A phenylalanine in a loop of the bacterial acetolactate synthase small subunit marks the site considered here. It presents its backbone to the binder, between a helix with nonpolar patches and an extended stretch that offers further hydrogen bonds.

Target sequence: MRGIFSVTVENRSGVLSKIAGLFARRGFNIEQLTVGETDDPTVSSITIVSEGDDRTMEQIEKQLNKQIDVIKVRHLNALHSIEREGVIIKVNYTRSNRLDIMEICSVIGARIVYMGTQSLVIEYFGEPEMVQSLLLNLRPMGIQEVARTGELALQKEQK

The binder is a 63-residue miniprotein with two helices joined by a loop.

Starting sequence: NARLRRQIRAVREILEALRFYIRHLAGASEYSEAEKARQRRNVERLIAFREAELEILEEELAQ

The two are predicted to dock like this:
């Protein structure tokens, strides 16, 4: 099963690498990893996605809570959480590829929000896998610029 | 440019952590070589994605 962990840590050099080392030593997989500062610049929020059985999920939470730089750990149940990521992408376009870009946006559910003479800007907010798909499909066109939020996850109402 | 530098720093931290994971995975005794290979391939995919993102951000900063 897929487990999502929201980990609040002190914003110190090497904290993310220490957590990654813990995962490697314990054989916990990393399906996705994001990090960003909170409203307090001395504190960072890490989102980790891992796959395993219930015992593995319990061990991940337990081992993370033992780390000295970790302030708080939440195990979000994937069936009971909302996961989103936002992105704004500036892409080169030509007369020959403009319709292809529009088709990609239509299929994925992204919006073109600015069209200049040589580039256009696309926005998307949705599932993190779809953000990845969007970026991969746009890469051959020439991506100039990407701004992204990182993965956001909130737990739904507890049972 | 301050926002762009923060984004680049975050991506570099993620890359460092993922590369550190791969280095220490080789020494992990709890898993078979086949399981280690699966985990390595998955993390290499994540690294490739983040490396592409970093290239874009660094080109933007250079302008």
């Amino acid at each position: 099963m897929r487990g999502i962990f929201s980990v609040t840590v002190e914003n110190r050099s090497g904290v993310l690498s220490k957590i990654a080392g813990l995962f490697a030593r314990r054989g916990f997989n990393i399906e996705q990893l994001t990090v960003g500062e909170t409203d307090d610049p001395t504190v960072s929020s890490i989102t980790i996605v891992s796959e395993g059985d219930d015992r593995t999920m319990e061990q991940i939470e337990k081992q993370l809570n033992k780390q000295i730089d970790v302030i708080k750990v939440r195990h979000l149940n994937a069936l009971h959480s909302i996961e989103r990521e936002g992105v704004i992408i500036k892409v080169n376009y030509t007369r020959s590829n403009r319709l292809d870009i529009m088709e990609i946006c239509s299929v994925i559910g992204a919006r073109i929000v600015y069209m200049g003479t040589q580039s256009l800007v696309i926005e998307y907010f949705g599932e993190p896998e779809m953000v990845q798909s969007l970026l991969l499909n746009l890469r051959p066109m020439g991506i100039q610029e990407v701004a992204r939020t990182g993965e956001l996850a909130l737990q739904k109402e507890q049972k | 440019n301050a926002r762009l530098r923060r984004q680049i720093r975050a991506v570099r931290e993620i890359l460092e952590a993922l590369r550190f994971y791969i280095r220490h995975l080789a020494g992990a005794s709890e898993y078979s070589e086949a399981e280690k290979a699966r985990q390595r391939r998955n993390v290499e995919r994540l690294i490739a994605f983040r490396e592409a993102e970093l290239e874009i951000l660094e080109e933007e900063l250079a302008q």

In binder helix 1, Ile14, Ala17, Leu18, Phe20 and Tyr21 lie against the target, with Tyr21 hydrogen bonded to the backbone of that phenylalanine, Phe28. The binder's loop contributes Tyr31, and helix 2 adds Gln39, Asn42, Leu46, Phe49 and Arg50. All structures and binding effects described here are computed, and would need confirming by experiment. Each mutant is made from and compared with the current lead, initially the starting design.

## Mutant 1: Asn42→His

Asn42→His, in helix 2, is predicted to be tolerated, with no clear benefit. Asparagine hydrogen bonds to the backbone of target Ile30, whereas histidine bonds to the backbone of target Glu31 and rests against that residue. Elsewhere, binder Glu30 meets target Arg26, while binder Phe49 loses target Arg148. These exchanges may cancel, and the edit is not kept.

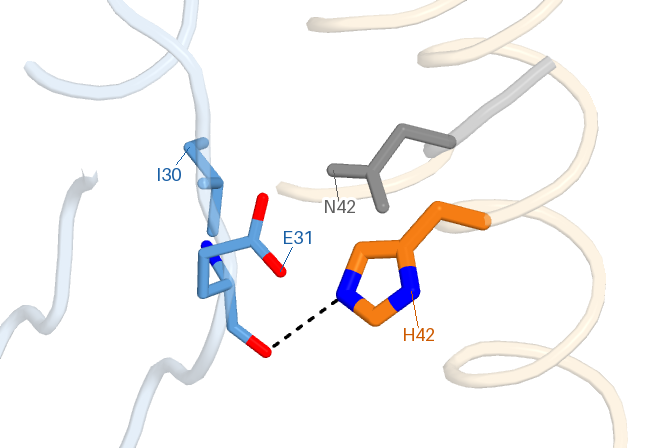
Asn42→His beside target Ile30 and Glu31, with the old side chain gray, the new one orange and target residues blue. Here and below, any dashes link polar atoms that lie close in one sampled model; the discussion ignores those that don't recur across predictions.

## Mutant 2: Tyr21→Arg

Tyr21→Arg, in helix 1, gives a predicted loss. Besides bonding to the Phe28 backbone, the tyrosine nestles among target Ala20, Phe23, Ala24 and Ile30. With arginine, the binder cannot be placed reliably. A flexible, charged side chain is probably a poor substitute for a ring on this nonpolar patch.

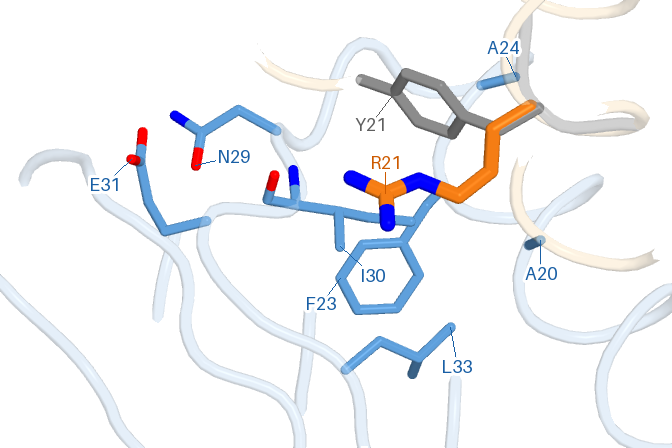
Tyr21→Arg laid onto the earlier design's pose, near target Ala20, Phe23, Ala24 and Ile30.

## Mutant 3: Phe49→Glu

In helix 2, Phe49→Glu is expected to help. Phenylalanine leans against target Arg148, while glutamate makes no persistent contact in this mutant, so direct contacts do not explain the gain. A negative charge may simply suit the neighborhood of an arginine better. This mutant becomes the current lead.

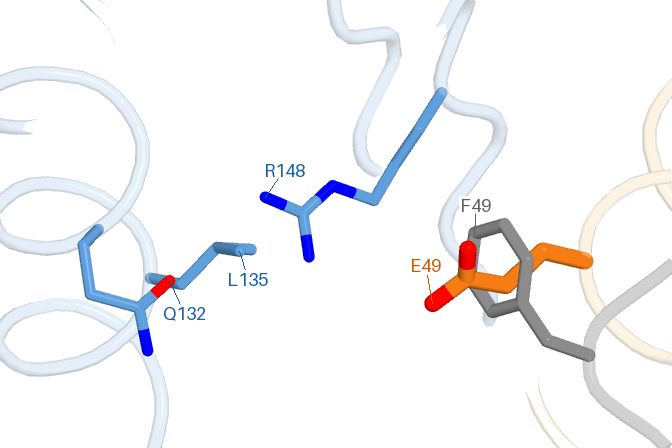
Phe49→Glu with target Gln132, Leu135 and Arg148.

## Mutant 4: Gln39→Ile

Gln39→Ile, in helix 2, is expected to hurt. Glutamine lies against Asn29 in the target loop, and the isoleucine mutant has no dependable binding mode. A branched hydrocarbon seems ill suited to this polar spot, so Gln39 stays.

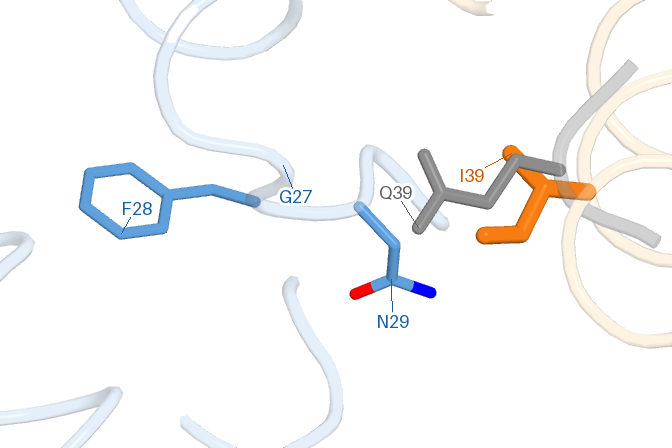
Gln39→Ile near target Gly27, Phe28 and Asn29.

## Mutant 5: Tyr21→Val

Tyr21→Val brings a large predicted loss. The modelled complex becomes uncertain, leaving no new contacts to interpret. Valine is nonpolar, but probably too short to span the patch from target Ala20 to Ile30, and its side chain cannot bond to the Phe28 backbone. Hydrophobicity alone appears insufficient.

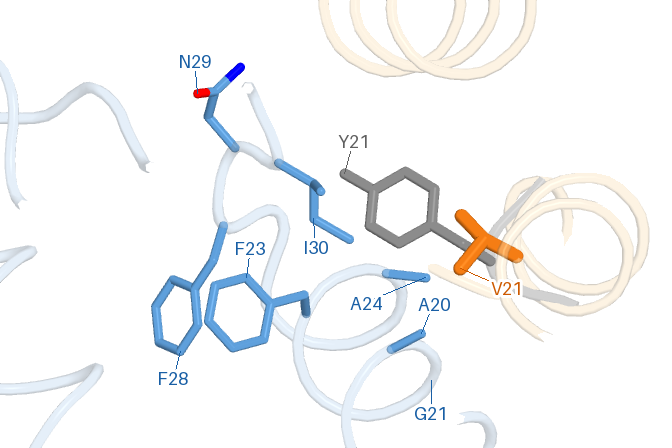
Tyr21→Val among target Ala20, Phe23, Ala24, Phe28 and Ile30.

## Mutant 6: Arg50→Ser

Arg50→Ser, in helix 2, is predicted to be severely damaging. In the current lead the arginine only grazes target Leu33 and Thr34, yet serine leaves the binder without a well-defined position. Such light contacts do not account for the size of the effect. Arginine does bond to the Leu33 backbone in the starting design, which suggests that its reach matters.

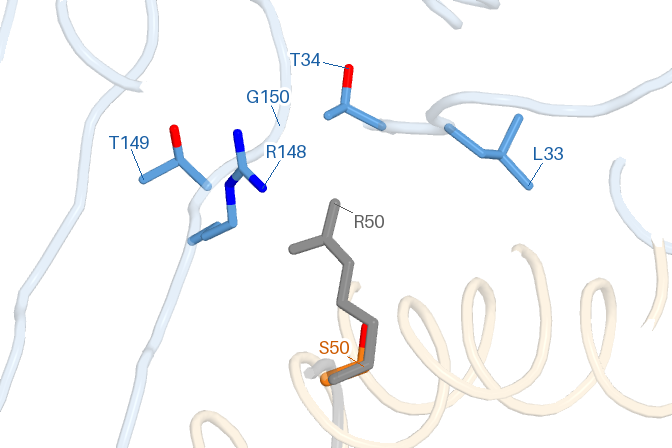
Arg50→Ser with target Leu33, Thr34, Arg148, Thr149 and Gly150.

## Mutant 7: Ala52→Ser

The helix 2 edit Ala52→Ser is predicted to be neutral. Neither side chain keeps in steady touch with the target, so the added hydroxyl presumably has little to act on. The current lead is unchanged.

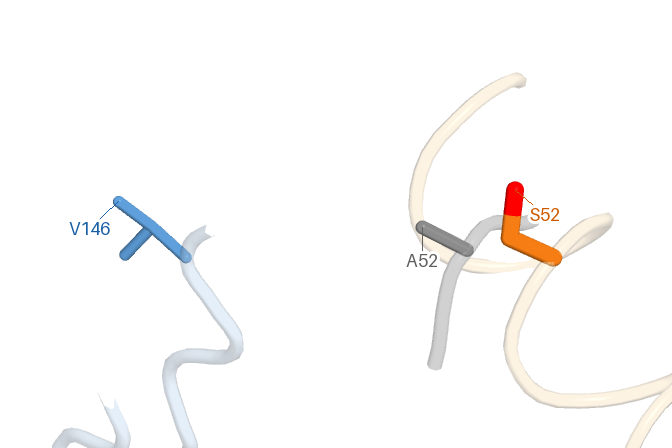
Ala52→Ser with target Val146.

## Mutant 8: Asn42→His

Asn42→His, now made alongside Glu49, gives a predicted gain. As before, histidine trades the backbone bond at target Ile30 for one at Glu31, against which it also packs. This time binder Glu49 gains contact with target Arg148, binder Glu30 with target Gly27, and binder Tyr31 with the backbone of target Asn29, through a hydrogen bond.

With Phe49 present, the same edit costs the Arg148 contact, which may explain the different outcomes. The value of an edit can depend on its background. His42 joins Glu49 in the current lead.

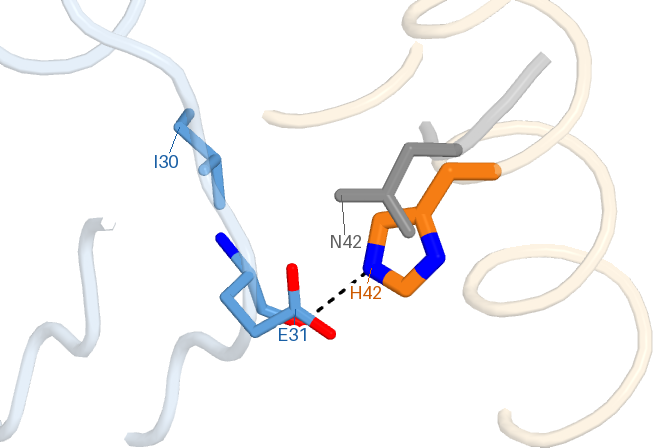
Asn42→His next to target Ile30 and Glu31.

## Mutant 9: Ala17→Ile

Ala17→Ile, in helix 1, is expected to hurt badly. Alanine sits against target Leu16, and with isoleucine no reliable complex emerges. The likely cause is crowding: where a methyl group fits snugly, a larger, branched side chain can hold the surfaces apart.

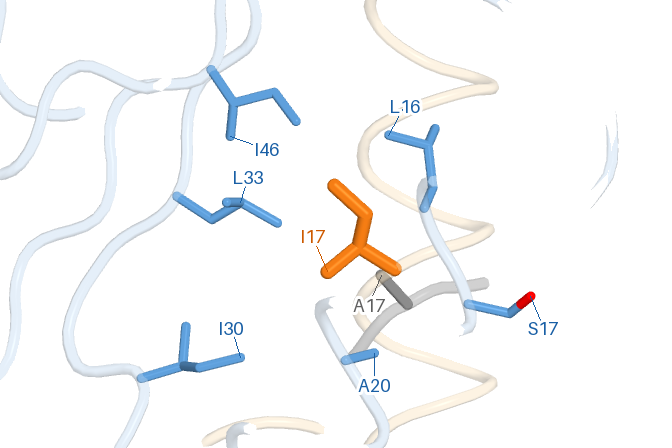
Ala17→Ile amid target Leu16, Ser17, Ala20, Ile30 and Leu33.

## Mutant 10: Leu18→Pro

For Leu18→Pro, the prediction is a loss. Leucine contacts target Leu33, but the mutant adopts a different pose, with proline against target Met102 and Ser106. Proline lacks the backbone amide hydrogen that a helix relies on, so it may distort helix 1 as well as removing a useful nonpolar contact.

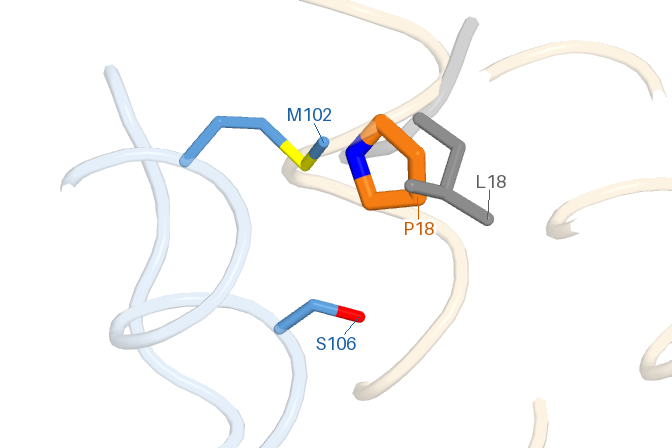
Leu18→Pro near target Met102 and Ser106, with the old binder laid onto the new pose.

## Mutant 11: Gln39→Asp

Gln39→Asp is predicted to be highly damaging. Glutamine's contact with target Asn29 gives way to an uncertain placement of the whole binder. Aspartate is shorter and may be repelled by nearby target Glu31. Since isoleucine also fares poorly, the position seems to prefer a long, neutral, polar side chain.

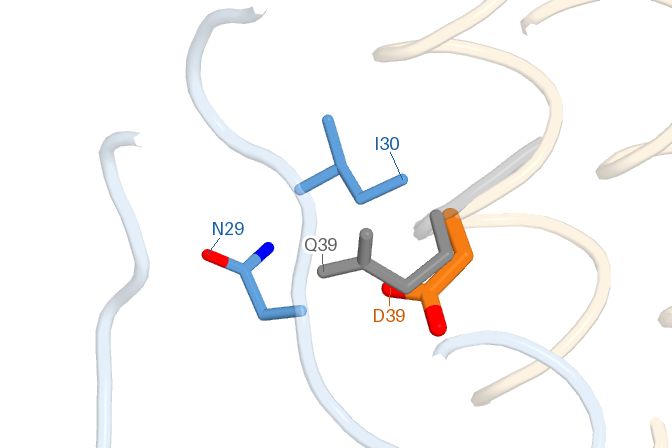
Gln39→Asp beside target Asn29 and Ile30.

## Mutant 12: Tyr31→Phe

In the binder's loop, Tyr31→Phe is predicted to be advantageous. Tyrosine touches target Gly27 and hydrogen bonds to the backbone of Gly27, Phe28 and Asn29. Phenylalanine gives up those bonds and lies against Gly27 and Phe28. Meanwhile, binder Gln39 gains a hydrogen bond to target Glu31, and binder Glu30 leaves Gly27.

A hydroxyl must shed water to enter an interface, so its bonds may bring little net benefit, and the plain ring may settle more comfortably. Phe31 is carried forward in the current lead.

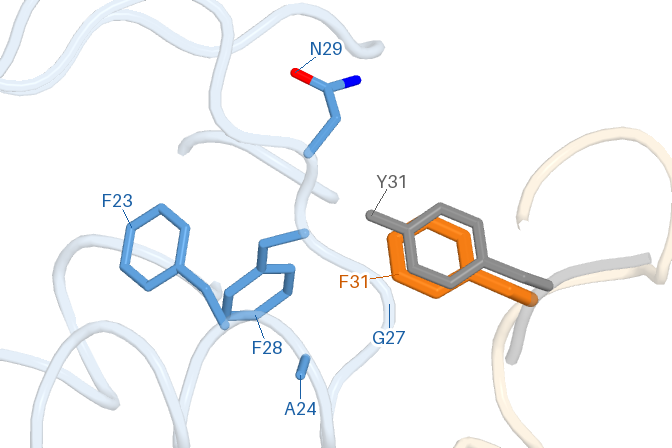
Tyr31→Phe with target Phe23, Ala24, Gly27, Phe28 and Asn29.

## Mutant 13: Tyr21→Asn

Tyr21→Asn produces a steep predicted loss, and the binder's placement is no longer trustworthy. Asparagine can form hydrogen bonds, but probably neither reaches the target Phe28 backbone nor covers the adjoining nonpolar patch. Together with arginine and valine, it suggests that this position needs tyrosine's combination of ring, length and hydroxyl.

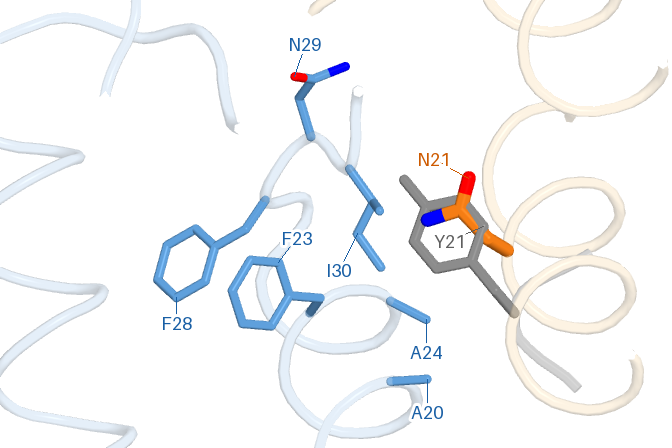
Tyr21→Asn among target Ala20, Phe23, Ala24, Phe28 and Ile30.

## Mutant 14: Ala10→Phe

Ala10→Phe, in helix 1, is expected to make little difference. Alanine just brushes target Val35, whereas phenylalanine covers Val35, Gly36 and Glu37, and binder Arg6 gains a salt bridge to Glu37. The added contacts bring no evident advantage, perhaps because they lie at the rim of the site. Ala10 is retained.

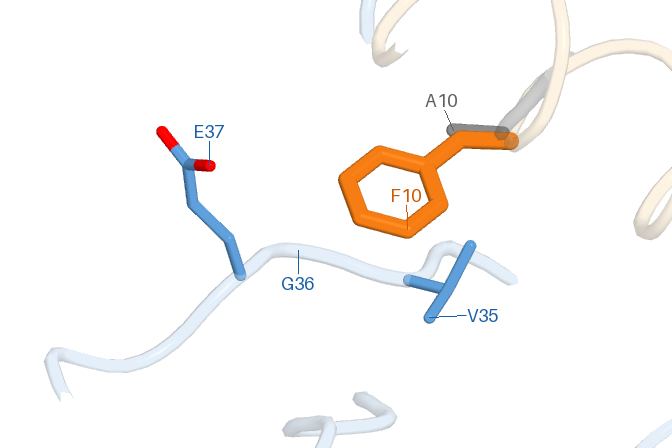
Ala10→Phe along target Val35, Gly36 and Glu37.

## Mutant 15: Leu46→Glu

Leu46→Glu, in helix 2, is expected to hurt greatly. Leucine rests on target Gln32, while glutamate instead forms a salt bridge with target Arg111, outside the original site. Binder Leu18 loses target Leu33, and binder Gln39 loses its bonds to target Ile30 and Glu31. A charge seems unwelcome in leucine's place, and the new ion pair apparently cannot repay the disruption.

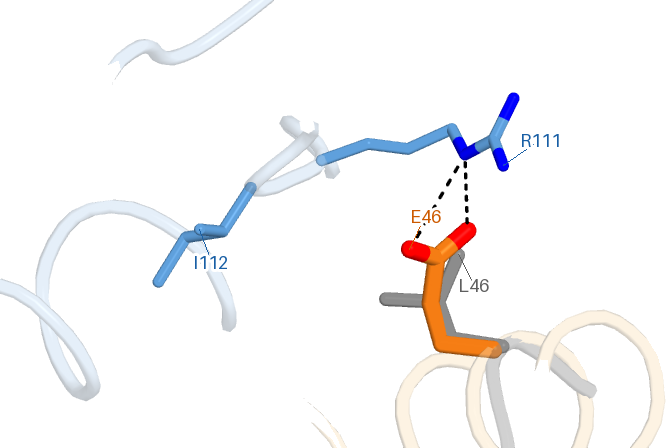
Leu46→Glu near target Arg111 and Ile112, with the old binder laid onto the new pose.

## Mutant 16: Ala52→Val

Ala52→Val is predicted to be tolerated, without a clear gain. A glancing contact with target Val146 is exchanged for equally faint ones with Glu145 and Ala147, and binder Phe31 picks up target Ala24. As with serine, position 52 appears peripheral, and alanine stays.

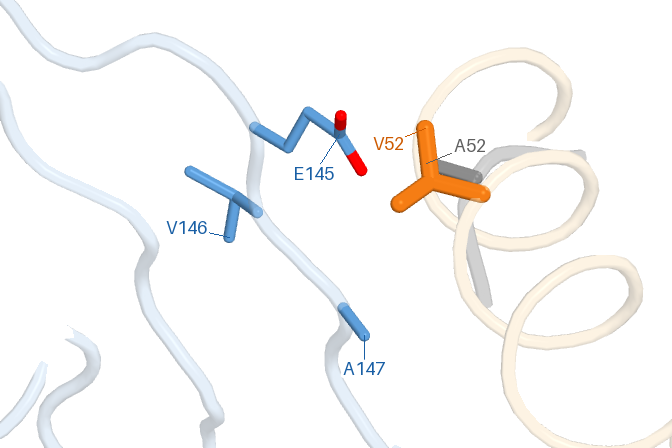
Ala52→Val beside target Glu145, Val146 and Ala147.

## Mutant 17: Arg50→Trp

Arg50→Trp results in a predicted loss. In the current lead, arginine hydrogen bonds to the backbone of target Leu33, Arg148 and Thr149 and lies against Thr149. Tryptophan contacts Thr34 and Thr149 but makes none of these bonds, and a new salt bridge from binder Arg6 to target Glu37 does not make up the difference. Bulk apparently replaces only part of what arginine provides.

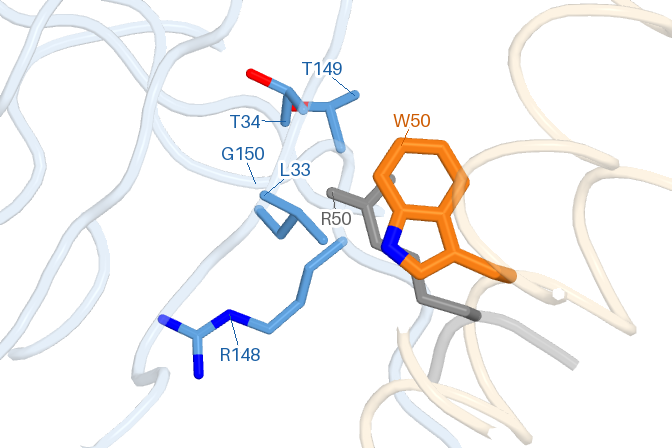
Arg50→Trp with target Leu33, Thr34, Arg148, Thr149 and Gly150.

## The resulting design

The best design is mutant 12, which carries Phe49→Glu, Asn42→His and Tyr31→Phe and shows a large predicted gain over the start.

Final sequence: NARLRRQIRAVREILEALRFYIRHLAGASEFSEAEKARQRRHVERLIAEREAELEILEEELAQ

Its interface is modelled with confidence, and includes a salt bridge from binder Glu49 to target Arg148 and a contact between binder Glu53 and target Ala147.

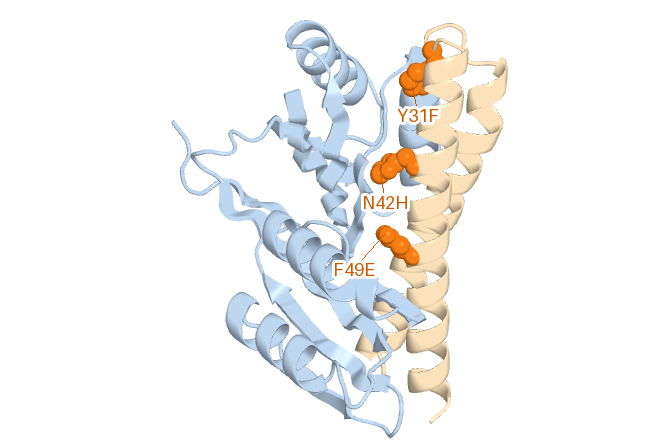
The final complex, with the target pale blue, the binder pale orange and the side chains that differ from the start as orange spheres.

The predictions favor a binder whose first helix presents a closely fitted nonpolar face: tyrosine at 21 for the patch beside target Phe28, a small residue at 17 against target Leu16, and leucine at 18 against target Leu33. Binder Ile14 and Phe20 extend this face, though no mutant tests them. In the loop, phenylalanine is preferred to tyrosine at 31.

On the second helix, they favor leucine at 46 among polar side chains that reach the target's backbone: glutamine at 39, arginine at 50, and histidine at 42 when glutamate occupies 49, near target Arg148. They argue against replacing Tyr21, Gln39 or Arg50, and against bulk at 17, proline at 18 or a negative charge at 46. The edits tried at peripheral binder positions 10 and 52 offer little predicted return.